The target is the endoribonuclease YoeB from Aerococcaceae, the toxin of a bacterial toxin–antitoxin pair.

Its sequence is: MKIHWSRRAVIEREYWKEHNPKVYDKLYQLLGAIKETPYQGLGKREALKFDLSGYWSRRLTRQDRLVYRVTDQAIEVLSCKYHY

The starting design is a helical minibinder of 67 residues: SEEEEEEELEEEAEFVLNAIADARDEQAEARGEAETPEARRRLRRRRRRFIRENREQFKRKLREQRQ

Here is the predicted structure of the unmutated complex.
């Protein structure tokens, strides 16, 4: 299963790599867990399925979430850093 | 406090809905649906409507999962 990154998510990933390696490491730990069990959460609050389009959210930091979608072929990462 | 939790729910809803809206806008751009000022105005209107219409439902789902 591949990981596809939106344009926004690429920028956010590189920000974490440069400015907070611990969050960058956690990001990839979460992605690894998602690859192993793409439709199961690690706990009740760690994965959310939205009726809106099959998108999921997992907590990355106090302020930030990993927002993603799972297809048959890939994990599509939409965002992993708060901007608003 | 209850105020801090509500702010957290609002922030998470904003985060997730904007991430989804960005992805939808990217897909429309890839389909050539942002080539004119008129098309870009339609995308902005669609984005605002999407966020507005789904904010409260998303907050309710988050609240239910935390209980």
């Amino acid at each position: 299963m591949k990981i596809h990154w939106s344009r926004r998510a690429v920028i956010e990933r590189e920000y974490w790599k440069e400015h907070n390696p611990k969050v960058y490491d956690k990001l990839y730990q979460l992605l690894g867990a998602i690859k192993e069990t793409p439709y199961q959460g690690l706990g009740k609050r760690e994965a959310l399925k939205f009726d809106l389009s099959g998108y999921w959210s997992r907590r990355l930091t106090r302020q930030d979430r990993l927002v993603y979608r799972v297809t048959d072929q890939a994990i599509e990462v939409l965002s992993c850093k708060y901007h608003y | 406090s209850e105020e801090e939790e509500e702010e957290e729910l609002e922030e998470e809803a904003e985060f997730v809905l904007n991430a989804i809206a960005d992805a939808r806008d990217e897909q429309a751009e890839a389909r050539g649906e942002a080539e004119t000022p008129e098309a870009r105005r339609r995308l902005r209107r669609r984005r605002r409507r999407f966020i507005r219409e789904n904010r409260e439902q998303f907050k309710r789902k988050l609240r239910e999962q935390r209980q």

The site on YoeB centres on a sheet bearing hydrophobic V67 and L78, beside a loop carrying L48, F50 and L52. Around them lie charged side chains, including R7, R8, R59, R65 and E76. All structures and binding outcomes here are computed predictions, not measurements. Each trial is compared with the parent, the best design so far.

If we introduce V16I and N18E, should we expect the binder to improve? No, expect no meaningful change, so the parent stays. In helix 1, isoleucine meets the target's F50 and V67 just as valine does. Glutamate gives up asparagine's contact with target Y84 and only grazes R8.

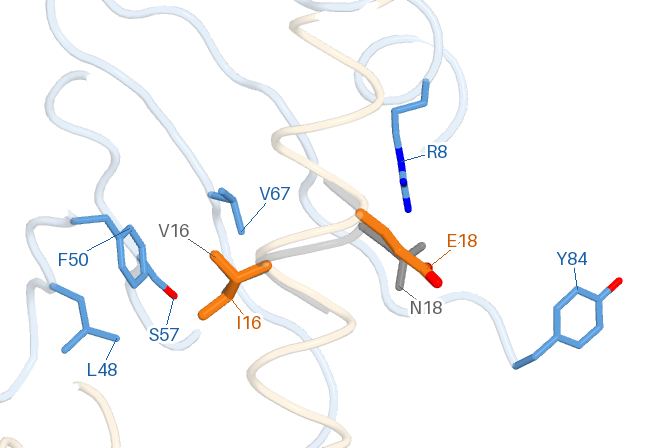
V16I and N18E are shown with old side chains in gray, new ones in orange, and target residues including R8, F50, V67 and Y84 in blue. In every panel, a dashed line is a polar contact in that particular model; only those that persist from model to model count as bonds in the text.

Would you keep the variant with I20W and E26N, or drop it? Drop it; predicted binding suffers. The parent's I20 rests against target Y55, while its E26 skims target S6, R7 and R8. The variant cannot be placed reliably, so crowding by tryptophan is only a guess.

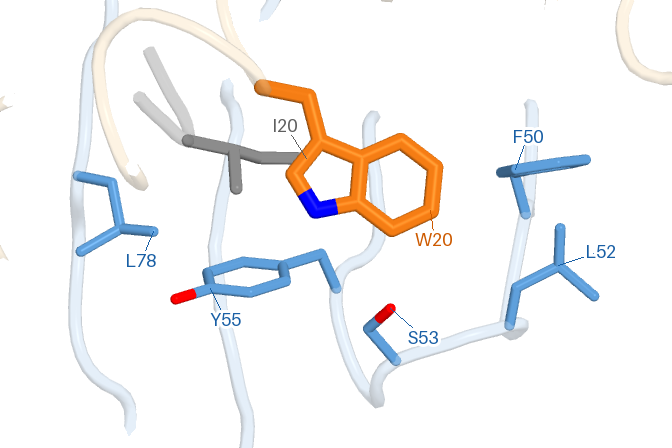
I20W is shown with target F50, L52, Y55 and L78.

Is the variant with A19W and F58I worth pursuing? No, it is predicted to bind worse. The parent's A19 sits against target V67, and F58, in helix 2, against target F50. Tryptophan may not fit alanine's space, but no dependable complex emerges and neither swap is tested alone.

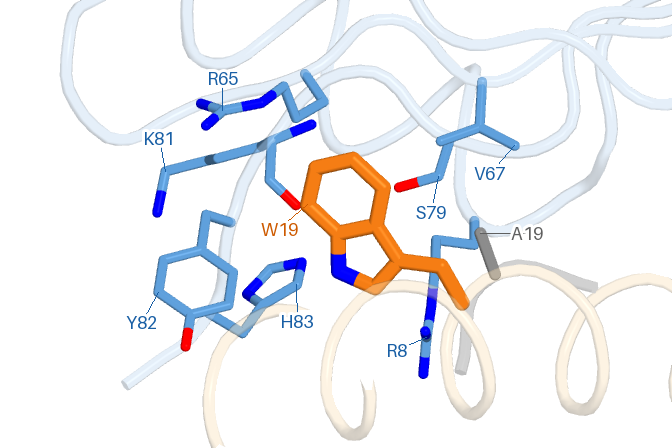
A19W is shown with target R8, R65, V67 and Y82.

How would you rate R24Q with F58M? Neutral for predicted binding, most likely, and neither is kept. Binder position 24 has no lasting target contact either way. Methionine loses phenylalanine's contact with target F50, apparently at little cost.

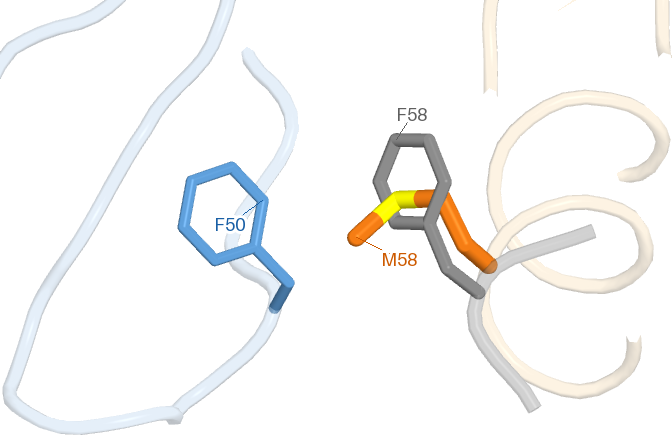
F58M is shown beside target F50.

Is complex formation favoured or disfavoured by A23W? Favoured, by prediction, and this becomes the parent. Alanine in helix 1 reaches only target L78, whereas tryptophan also covers S6 and E76 and hydrogen-bonds to E76. A large ring with a donor seems to suit this patch, even though binder F15 loses several contacts.

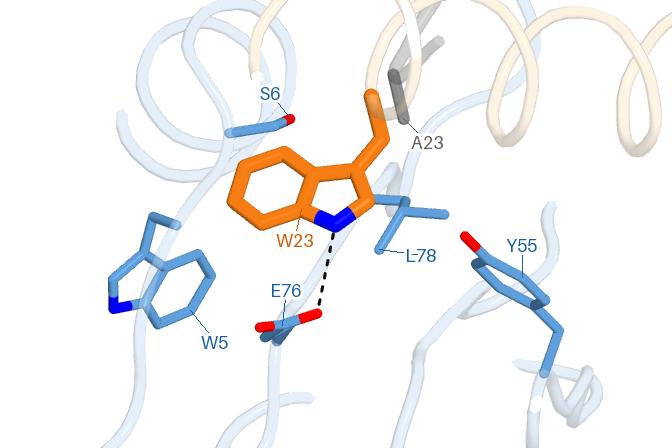
A23W is shown with target S6, E76 and L78.

If we introduce E11R and K61Q, should we expect improvement? Yes, improvement is expected, and both carry forward. Binder position 11 only brushes target Y82, plus Y84 after the swap, and position 61 stays at the fringe of target K49. Binder F15 regains some packing, but the contacts offer no clear explanation.

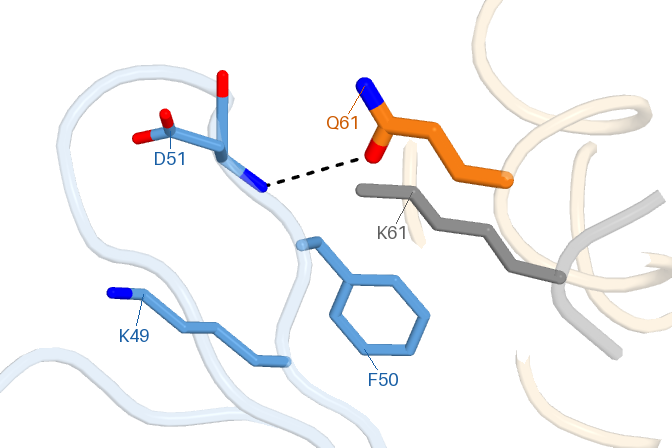
K61Q is shown with target K49, F50 and D51.

Would you keep or drop V16F with F58M? Either way; predicted binding doesn't shift, and the parent stands. F16 adds target L48 and S57 to valine's contact with V67, while M58 trades target L52 for L48 and F50. Packing lost at binder F15 and A19 may offset these gains.

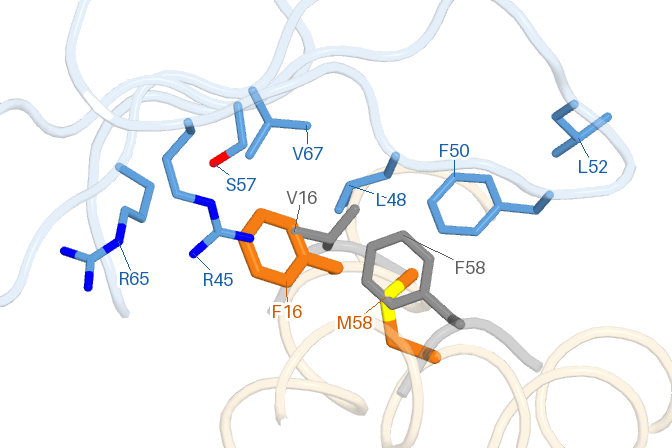
V16F and F58M are shown with target L48, F50, L52, S57 and V67.

Is the F15D variant worth pursuing? Yes, it is predicted to bind better and becomes the parent. Phenylalanine in helix 1 lies against target D64, R65, V67, K81 and Y82. Aspartate keeps only Y82 but forms a salt bridge with target R8, which binder D22 releases. Matching the local positive charge seems to matter more here than broad contact.

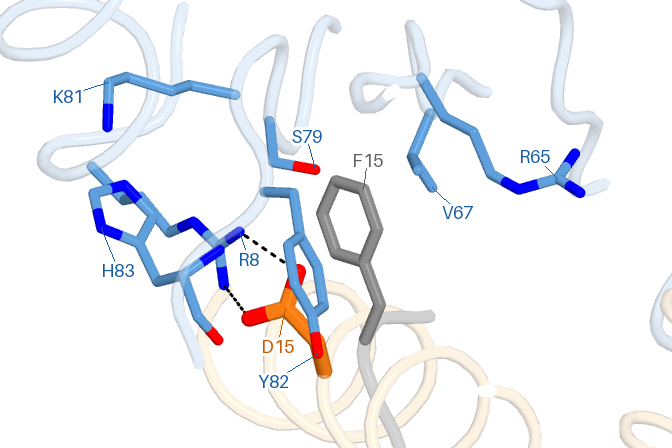
F15D is shown with target R8, R65, K81 and Y82.

How would you rate E26Y? Very harmful to predicted binding, so it is dropped. Glutamate in helix 1 nestles against target S6 and R7 and hydrogen-bonds to the R7 backbone. Tyrosine holds none of these contacts, and binder E29 also loses its salt bridge to R7, suggesting that this stretch of helix loosens.

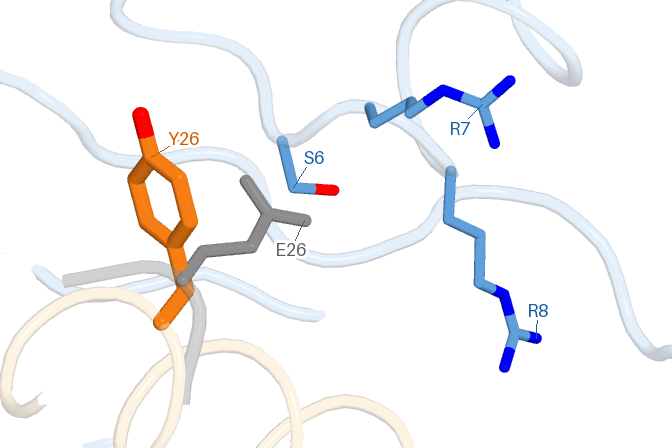
E26Y is shown with target S6, R7 and R8.

Is complex formation favoured or disfavoured by E14Q? Neither; the prediction is about the same, and the parent stays. Neither side chain settles against the target, which probably explains why removing the charge matters little.

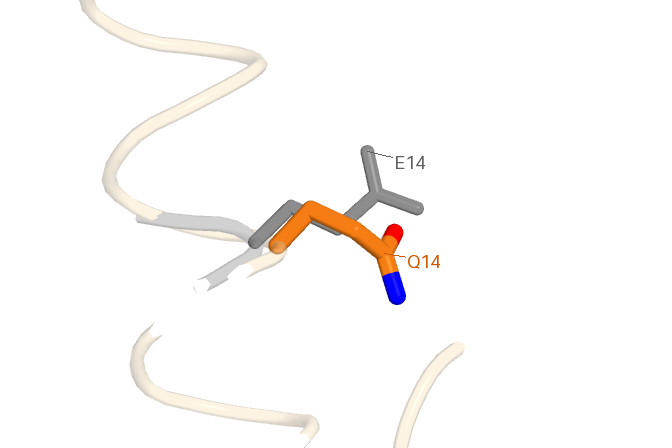
E14Q is shown with no target residue near enough to draw.

If we introduce E8A and E26A, should we expect improvement? No, expect a decline. Binder position 8 just grazes target Y82 before and after. A26 loses the hold on target S6 and R7, and binder E29 again loses its salt bridge. That points to position 26, though the swaps are not separated.

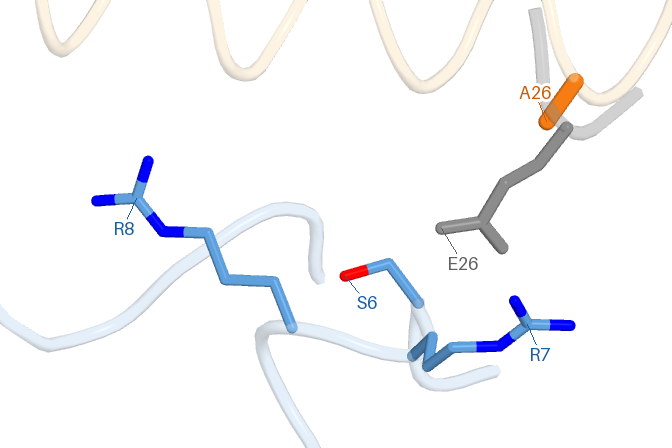
E26A is shown with target S6, R7 and R8.

Would you keep the E26D variant or drop it? Drop it; modelled binding suffers. Aspartate forms a salt bridge with target R7 but lacks glutamate's packing and backbone hydrogen bond. It has the same charge and is one carbon shorter, so reach appears to matter.

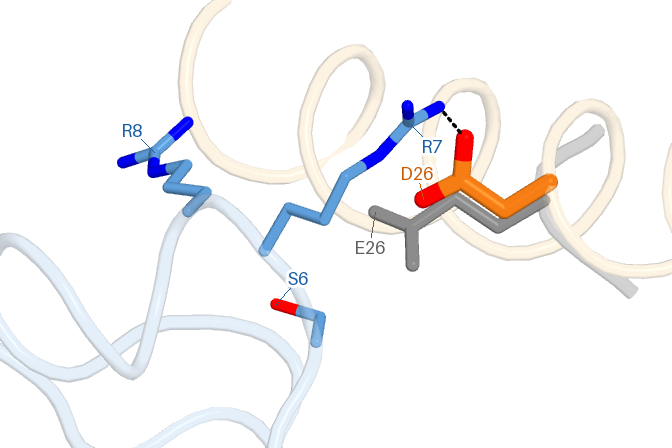
E26D is shown with target S6, R7 and R8.

Is the variant with W23Y and Q65E worth pursuing? Yes, it is computed to bind better, and both swaps are kept. Tyrosine preserves tryptophan's contacts, including the hydrogen bond to target E76, and adds H4. In helix 2, glutamate replaces a hydrogen bond to target R65 with salt bridges to R59 and R65. Either swap, or both, could account for the gain.

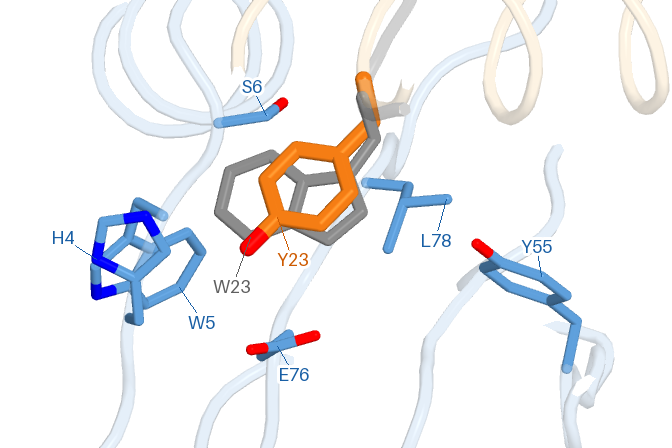
W23Y is shown with target H4, S6, E76 and L78.

How would you rate V16I and N18E on this parent? Beneficial to predicted binding, most likely, and both carry forward. Valine now touches only target V67, while isoleucine also reaches F50 and R65. Binder position 18 skims target R8 either way, and binder A19 and Q61 gain packing. The same pair is neutral in the first trial, so its value seems to depend on the surrounding interface.

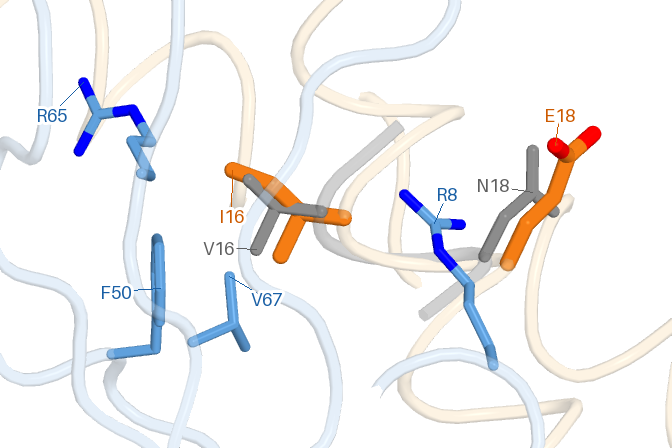
V16I and N18E are shown with target R8, F50, R65 and V67.

Is complex formation favoured or disfavoured by the binder swaps E29I and F50R? Disfavoured, by prediction. Isoleucine cannot keep glutamate's salt bridge to target R7, and arginine in helix 2 loses phenylalanine's hydrophobic contact with target L52. Either loss could contribute.

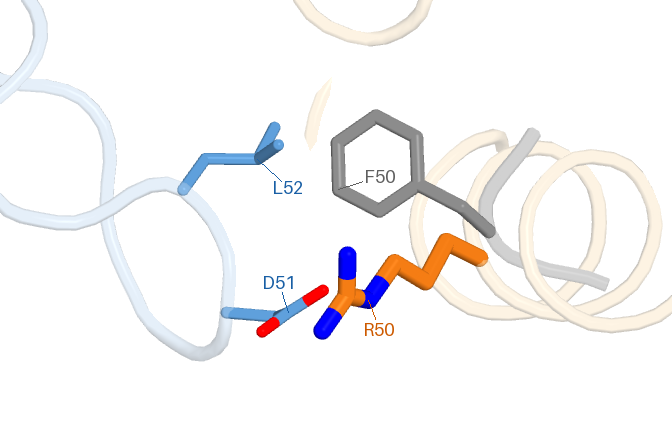
The binder's F50R is shown with target D51 and L52.

If we introduce I16K, should we expect the binder to improve? No, expect a steep decline. Lysine still meets target R65 and V67, but it loses F50 and brings a positive charge close to R65. Binder E12 and E65 also lose their salt bridges to target R59. Repulsion within a partly hydrophobic patch is a likely cause.

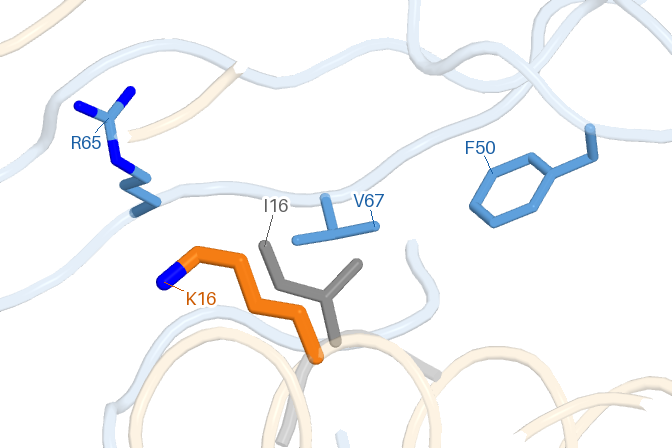
I16K is shown with target F50, R65 and V67.

Would you keep or drop I16E with Y23L? Drop it; predicted binding suffers greatly. No trustworthy bound structure results, so the new contacts are unknown. Glutamate would put a charge where isoleucine meets target F50 and V67, and leucine cannot supply tyrosine's hydrogen bond to target E76. Either could be responsible.

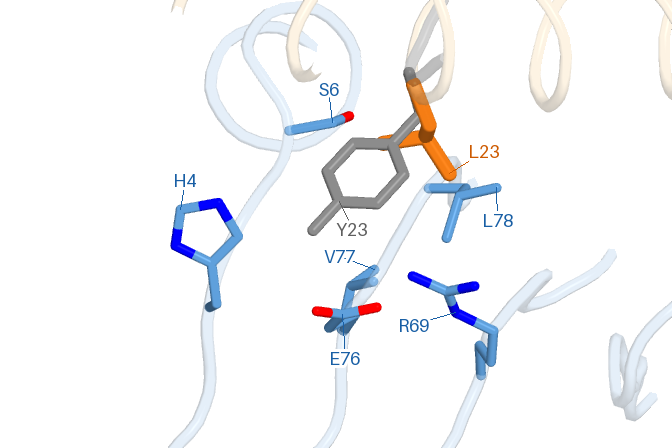
Y23L is laid onto the parent's pose, with target H4, S6, E76 and L78.

The best design overall comes from the second trial of V16I and N18E, and is predicted to bind far better than the start. Its net changes are E11R, F15D, V16I, N18E, A23Y, K61Q and Q65E.

Its sequence is: SEEEEEEELEREAEDILEAIADYRDEQAEARGEAETPEARRRLRRRRRRFIRENREQFKRQLREERQ

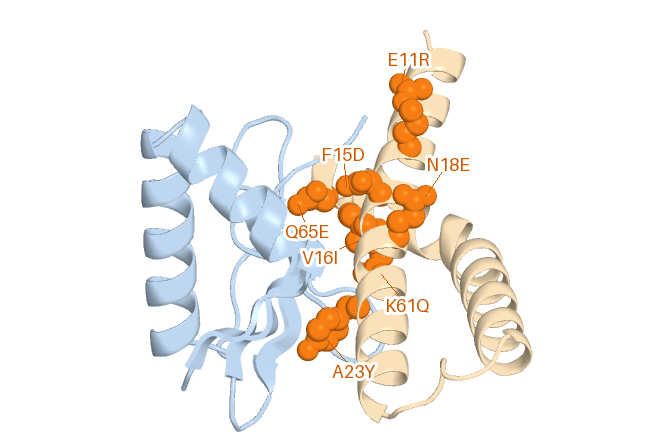
The final complex is shown with the target pale blue, the binder pale orange and side chains that differ from the start as orange spheres.

The predictions favour a hydrophobic centre ringed by acidic side chains. In the centre, binder I16, A19 and I20 together cover target F50, Y55, V67 and L78, while binder F50, F58 and Q61 lie along the target loop from K49 to L52. Position 16 accepts several hydrophobic residues, with isoleucine preferred in the final setting. Position 23 does best with an aromatic ring that can donate a hydrogen bond to target E76.

Around that centre, the predictions favour carboxylates facing the target's arginines: binder D15 for R8, binder E12 and E65 for R59 and R65, and binder E29 for R7. At binder position 26, glutamate reaches the target's R7 backbone, and every variant replacing it fares worse. The predictions argue against charge at position 16 and, less certainly because the swaps come in pairs, against tryptophan at 19 or 20, leucine at 23, and giving up binder E29 or F50.